The target was tRNA-(guanine-N1)-methyltransferase.

Target sequence: MSWIDIGHIDEVPLRGARLLKTPMGCIAVFRTAEAEVFAASNSCPHKGGPLSEGIVHGQSVTCPLHNWVFDLNTGEAQGADDGRIETYPLRLEGARILIDASALARRSAA

Starting minibinder sequence: SIRKEIDELARRMAENYAAQPANAPMNEEAERLFARIVELARKLGGSPYHKTFRAGDVLVLVPVN

In silico complex, binder last:
Amino acid sequence: MSWIDIGHIDEVPLRGARLLKTPMGCIAVFRTAEAEVFAASNSCPHKGGPLSEGIVHGQSVTCPLHNWVFDLNTGEAQGADDGRIETYPLRLEGARILIDASALARRSAA
Amino acid sequence: SIRKEIDELARRMAENYAAQPANAPMNEEAERLFARIVELARKLGGSPYHKTFRAGDVLVLVPVN
């Protein structure tokens, strides 16, 4: 299992996101608190809304197109909506954000 | 050198891909650049190549493994 450094946590706006593009797809990296980050697929399963442009609140994000709300811990839609987004393990080493490369490799094999 | 060629191709791929709309898949040019990077990385004896590139507010990850 190898961890890839994807940057400094200060580069992610508090209660906002940065977009991480990969050959496997676009991932949104959310900063929900000073030292708390989550990564999830950037494409809302409803109509493909860019979640990186959504509203981050608590440990959730609201898609900007049709206001579907996703729990960033589980990837599951909240309330009456029925869907989920894929989440990706992150780790903090000091202020550096690391993403698990093996999760990206498994997506490549599919 | 092979490493320098990979770095140049990765930069070009990242710039191209970063300019695409969010959630758009890699276009044909980005795909060709990535395929070439993978081919060249094999010549480094199987060493993985993982680079993150910044293009404005967008990060592009180039994993080769």

Every structure and outcome here reflects a computed prediction of the interface, not a laboratory measurement.

## Variant 1

With L59M+V60L, predicted recognition of the target deteriorated relative to the starting design, which remained the template. In the binder's second strand, L59 had formed backbone hydrogen bonds with target L19 and K21. M59 still lay against target I6 and L20, and L60 reached target P23, but those bonds disappeared, as did the one from binder L61 to target K21. Disrupted strand pairing was the likely cost.

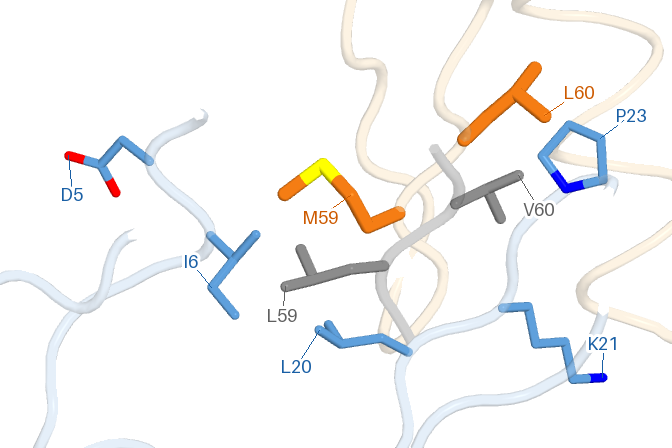
L59M+V60L, with the old binder laid onto the new pose, old side chains in gray, new ones in orange, and target D5, I6, L20, K21 and P23 in blue. Here and below, any dashes link polar atoms that lie close in one sampled model; some don't hold up in repeat predictions, and the text doesn't count them.

## Variant 2

The A18M+F34V variant was predicted to bind far less strongly. Binder A18, in the first helix, had hydrogen-bonded through its backbone to target K21, while F34, in the second, rested against target P23. The variant could not be placed reliably, so added bulk at 18 and loss of the ring at 34 both remained possible causes.

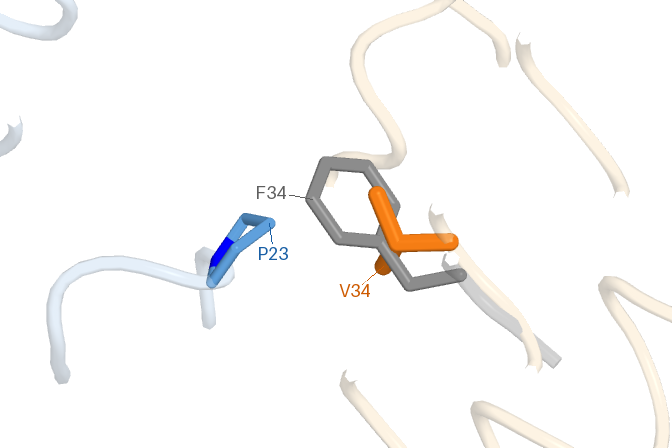
F34V with target P23.

## Variant 3

N23L+M26Y lowered predicted affinity sharply. In the loop between the binder's helices, N23 had hydrogen-bonded to target N42 and G48, and M26 had contacted target P23. No dependable binding geometry emerged. Leucine lacks asparagine's hydrogen-bonding amide, which may have mattered, but its effect could not be separated from the tyrosine's.

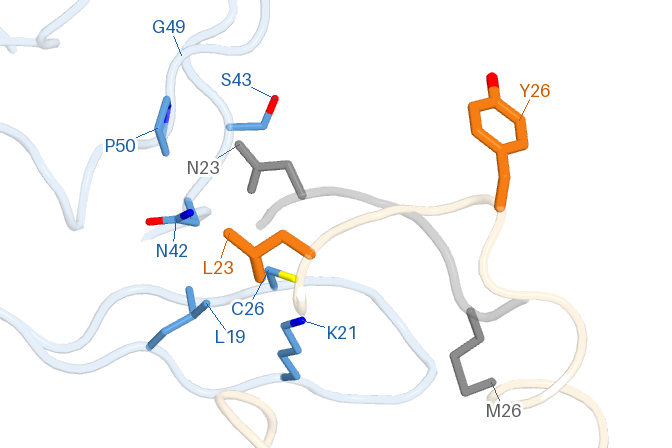
N23L+M26Y laid onto the earlier design's pose, with target L19, K21, C26, N42, S43, G49 and P50.

## Variant 4

What A24S+A55V did to modelled binding was improve it, and this variant became the template. Neither alanine had held a steady target contact. Afterward, S24 in the binder's loop only grazed target C26, V55 in the first strand stayed unengaged, and binder D57 lost a backbone hydrogen bond to target R18. The contacts did not explain the gain.

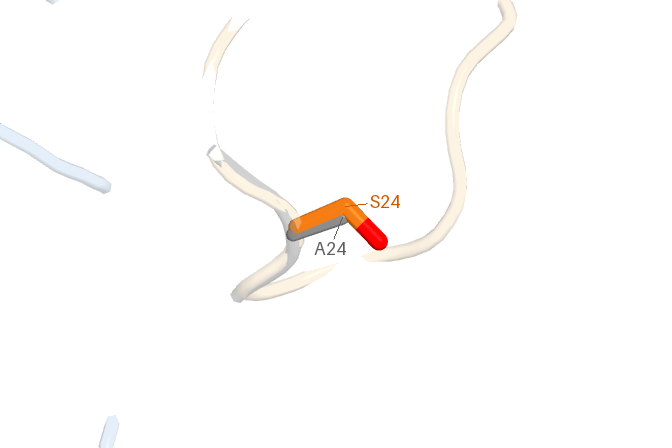
A24S, with no target residue close enough to be drawn.

## Variant 5

Adding V60E+L61M was expected to make binding much weaker. In the binder's second strand, V60 had brushed target L20 and K21, while L61 sat against target I4, T22 and L104 and paired with the backbone of target K21. The variant's placement was uncertain. A new charge or a more flexible side chain may have unsettled this largely hydrophobic strand.

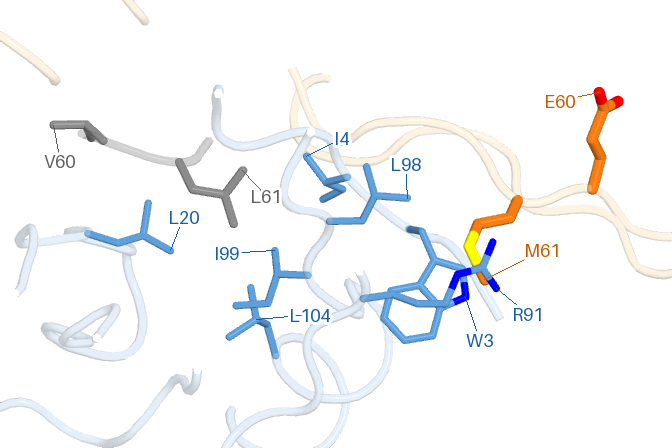
V60E+L61M laid onto the earlier design's pose, with target W3, I4, L20, R91, L98, I99 and L104.

## Variant 6

With N23I+F34Y, predicted recognition deteriorated greatly. Binder I23 traded the hydrogen bonds to target N42 and G48 for a nonpolar contact with target P50, and binder L59 lost contact with target R18. Y34 stayed against target P23, as phenylalanine had, making the lost polar contacts the likelier explanation.

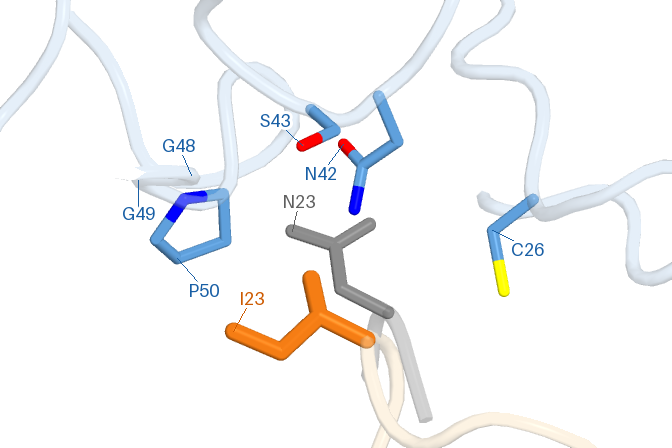
N23I with target C26, N42, S43, G48, G49 and P50.

## Variant 7

The P21G+A41T variant was predicted to bind more strongly and became the template. Binder loop residue P21 had only skimmed target K21, whereas G21 formed a backbone hydrogen bond to it, and binder A18 lost its own. Position 41, in the second helix, had no steady target contact before or after. Glycine's flexibility may have let the loop settle better, although neither mutation was tested alone.

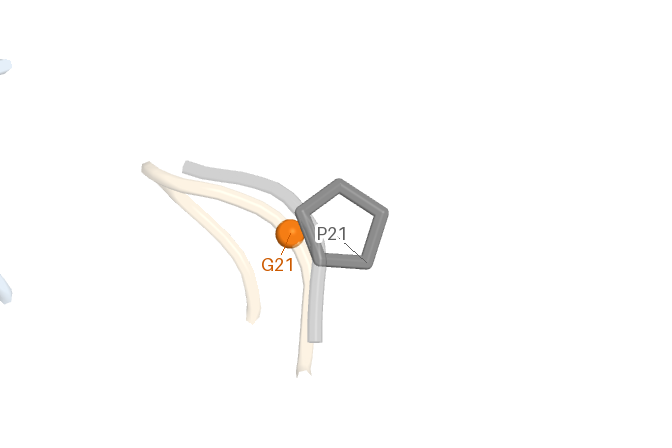
P21G, with no target residue near enough to be drawn.

## Variant 8

Relative to the template, F34W+L61F reduced computed binding. Binder W34 kept the contact with target P23, and F61 kept leucine's contacts while adding target L104. Elsewhere, binder T52 lost a hydrogen bond to the target D5 backbone, and D57 exchanged its salt bridge with target R18 for a backbone hydrogen bond. The larger side chains may have shifted these polar contacts.

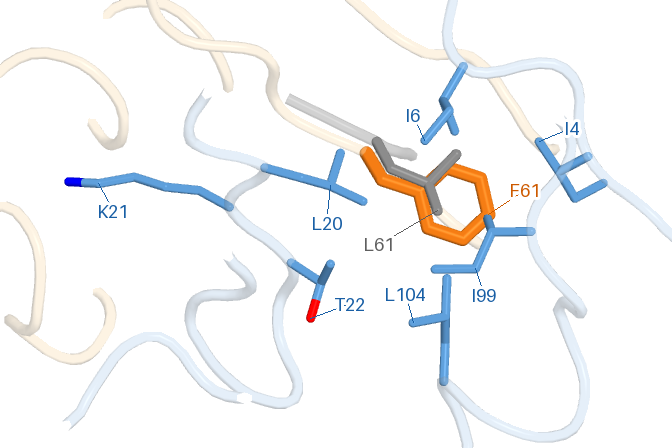
L61F with target I4, I6, L20, K21, T22, I99 and L104.

## Variant 9

Adding Y17T+H50S was expected to make binding far weaker. Y17, in the binder's first helix, had both leaned on and hydrogen-bonded to target K21 and T22, while H50, in the first strand, met target I4. No reliable complex was obtained, plausibly because the shorter side chains could not cover the same surface.

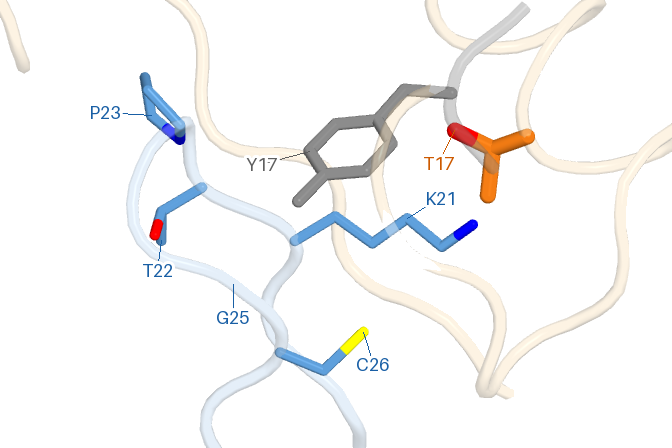
Y17T with target K21, T22, P23, G25 and C26.

## Variant 10

With A22G+T52S, predicted recognition deteriorated. Binder loop position 22 made only marginal contacts either way. In the first strand, T52 had hydrogen-bonded to the target D5 backbone and touched target I6, but S52 merely grazed D5. The salt bridge from binder D57 to target R18 also vanished, and new contacts near the binder's C-terminus apparently did not compensate. Threonine's methyl group may have helped seat the strand.

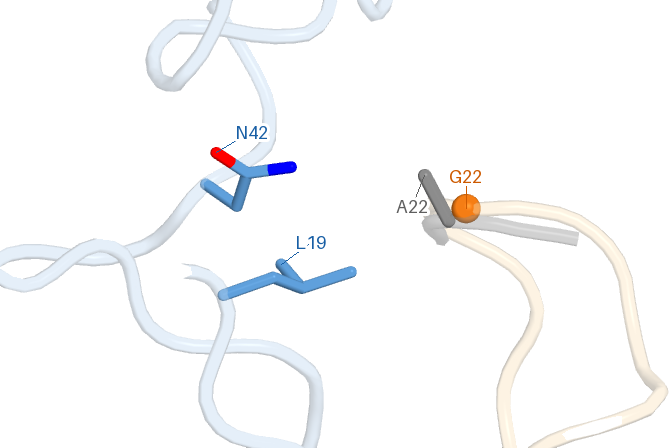
A22G with target L19 and N42.

## Variant 11

The N23E+L61P variant was predicted to bind much less strongly. Binder N23 had hydrogen-bonded to target N42 and G48, and L61 to the target K21 backbone. The new contacts could not be assigned with confidence. Proline lacks a backbone NH and fits strands poorly, so it may have broken the pairing, though the charge at 23 could also have contributed.

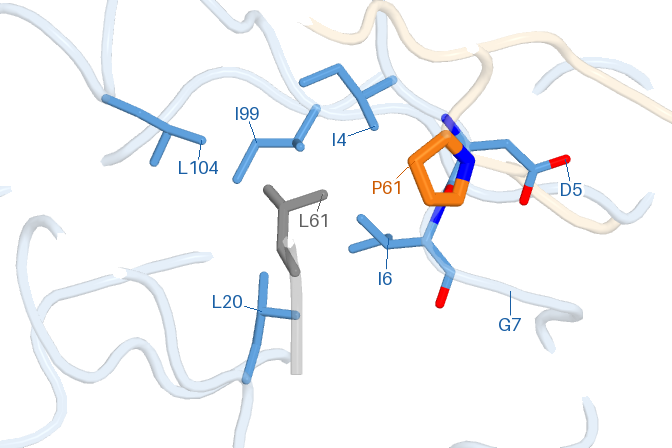
L61P, with the variant laid onto the earlier design's pose, and target I4, D5, I6, G7, L20, I99 and L104.

## Variant 12

D57Y+L61F lowered predicted affinity steeply. Tyrosine removed the charge with which binder loop residue D57 had paired with target R18, while phenylalanine enlarged the side chain facing target I4 and T22. No trustworthy pose resulted. L61F had accompanied a smaller decline in variant 8, which cast suspicion on D57Y without isolating it.

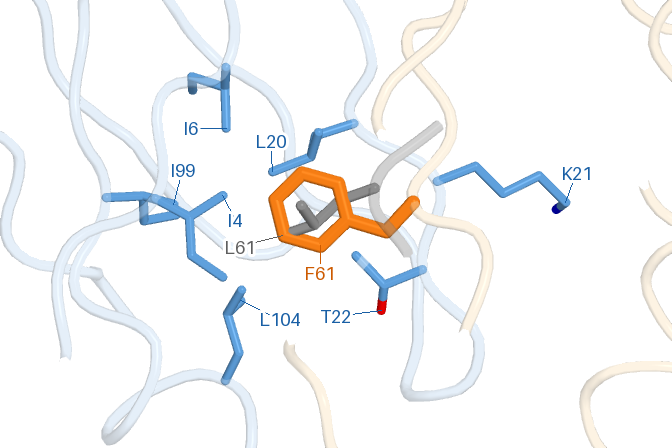
L61F beside target I4, I6, L20, K21, T22, I99 and L104.

## Variant 13

What R54K+P63I did to modelled binding was improve it, and both mutations entered the template. In the binder's first strand, R54 had sat near the like charge of target R18, whereas K54 formed a salt bridge with target E11. In the second strand, I63 kept proline's contact with target P23 and added target I4 and A101. Better charge pairing, broader hydrophobic contact or both could have accounted for the gain.

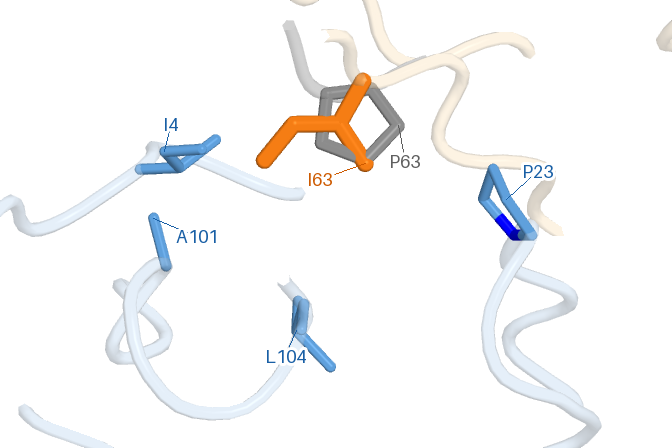
P63I with target I4, P23, A101 and L104.

## Variant 14

Adding E28D+F34Y was expected to leave binding about the same, and the template was kept. In the binder's second helix, neither acid at 28 engaged the target steadily. Y34 retained the contact with target P23 and also reached target R106, without evident benefit. This tolerance of tyrosine pointed to N23I as the main liability in variant 6.

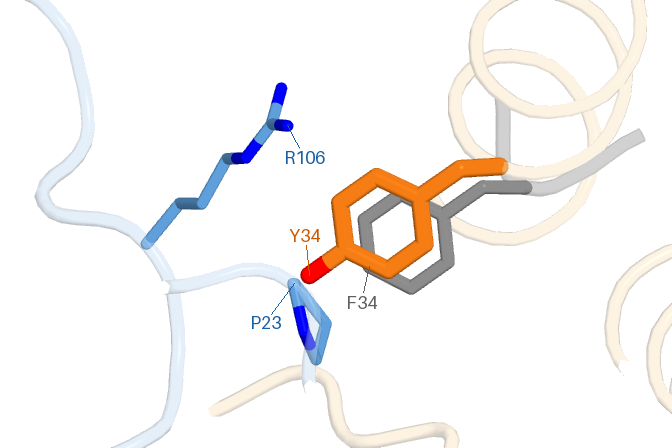
F34Y with target P23 and R106.

## Variant 15

With A18L+E31K, predicted recognition deteriorated severely. Binder L18, like alanine, only brushed target K21. E31, in the second helix, had formed a salt bridge with target R106, but K31 held no steady target contact. Reversing the charge opposite an arginine was a plausible cause, although bulk at 18 had also accompanied the large decline in variant 2.

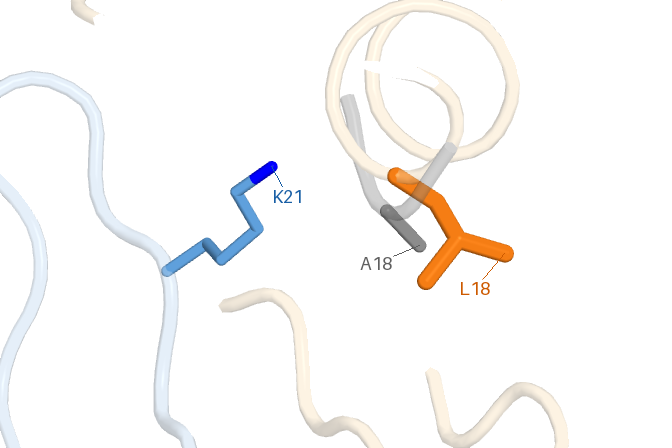
A18L with target K21.

## Variant 16

The N23Y+K54L variant was predicted to bind less strongly. Binder Y23 gave up the hydrogen bonds to target N42 and G48, but spread over target L19, N42 and P50 and hydrogen-bonded to target E53. L54 lost the salt bridge to target E11, and binder T52 disengaged from target D5 and I6. The tyrosine's new contacts seemingly fell short of replacing those lost.

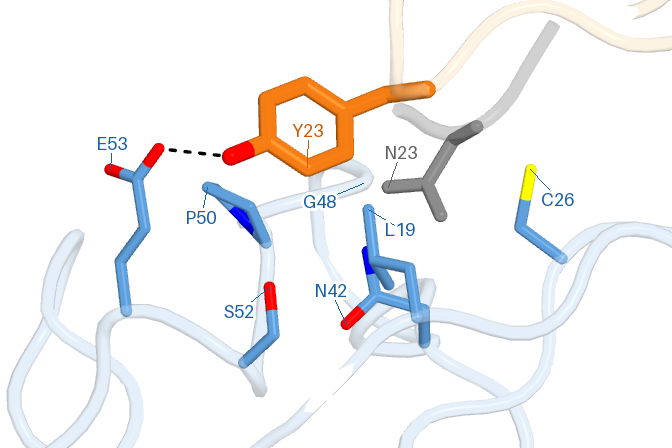
N23Y with target L19, C26, N42, G48, P50, S52 and E53.

## Variant 17

S24E+I63E kept predicted affinity essentially unchanged and was not carried forward. Binder loop residue E24 grazed target C26, as serine had. E63 replaced isoleucine's firm contacts with light ones to target I4, P23 and L104. This suggested that hydrophobic contact at 63 was dispensable, and that K54 may have mattered more in variant 13.

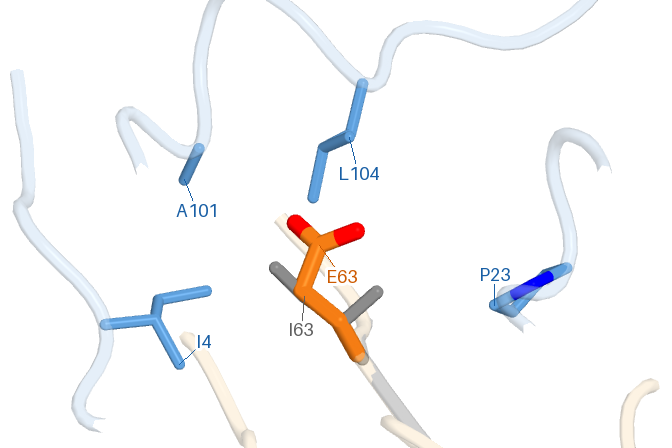
I63E with target I4, P23, A101 and L104.

## Variant 18

Relative to the template, F34S+D57A greatly reduced computed binding. Binder S34 no longer reached target P23, and A57 kept only faint contact with target R18 and L19 in place of the R18 salt bridge. A hydrophobic contact and a charge pair were lost together, so their shares remained unknown.

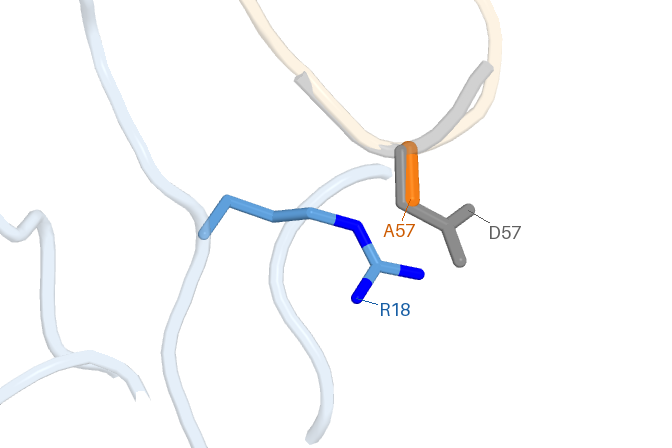
D57A with target R18.

## Final design

The best design was variant 13, carrying P21G+A24S+A41T+R54K+A55V+P63I. It was predicted to bind far better than the starting design, with a confidently modelled interface.

Final sequence: SIRKEIDELARRMAENYAAQGANSPMNEEAERLFARIVELTRKLGGSPYHKTFKVGDVLVLVIVN

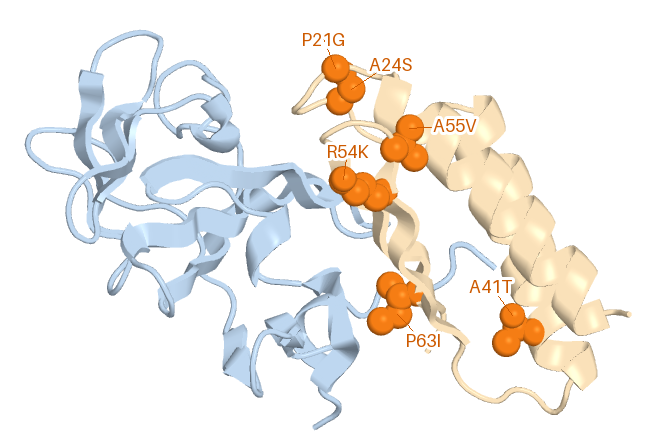
The whole final complex, with the target in pale blue, the binder in pale orange and side chains that differ from the start as orange spheres.

## What the predictions favored

Because mutations came in pairs, preferences at single positions were inferences. The predictions favored a binder strand paired with the backbone of target L19 and K21, with leucines at 59 and 61 against target L20 and I4. Around target K21 and T22, they favored binder Y17, a small residue at 18 and glycine at 21. Target P23 was suited by phenylalanine at binder position 34, with tyrosine apparently tolerated. Binder N23 supplied hydrogen bonds to target N42 and G48, while binder H50 and T52 lined target I4, D5 and I6.

Complementary charges completed the favored interface: binder E31 opposite target R106, K54 opposite target E11, and D57 opposite target R18. Binder positions 24, 28 and 63 appeared more permissive. The predictions argued against removing or reversing the paired charges, replacing N23 or the strand leucines, enlarging A18, and shortening the side chains at binder positions 17, 34, 50 and 52.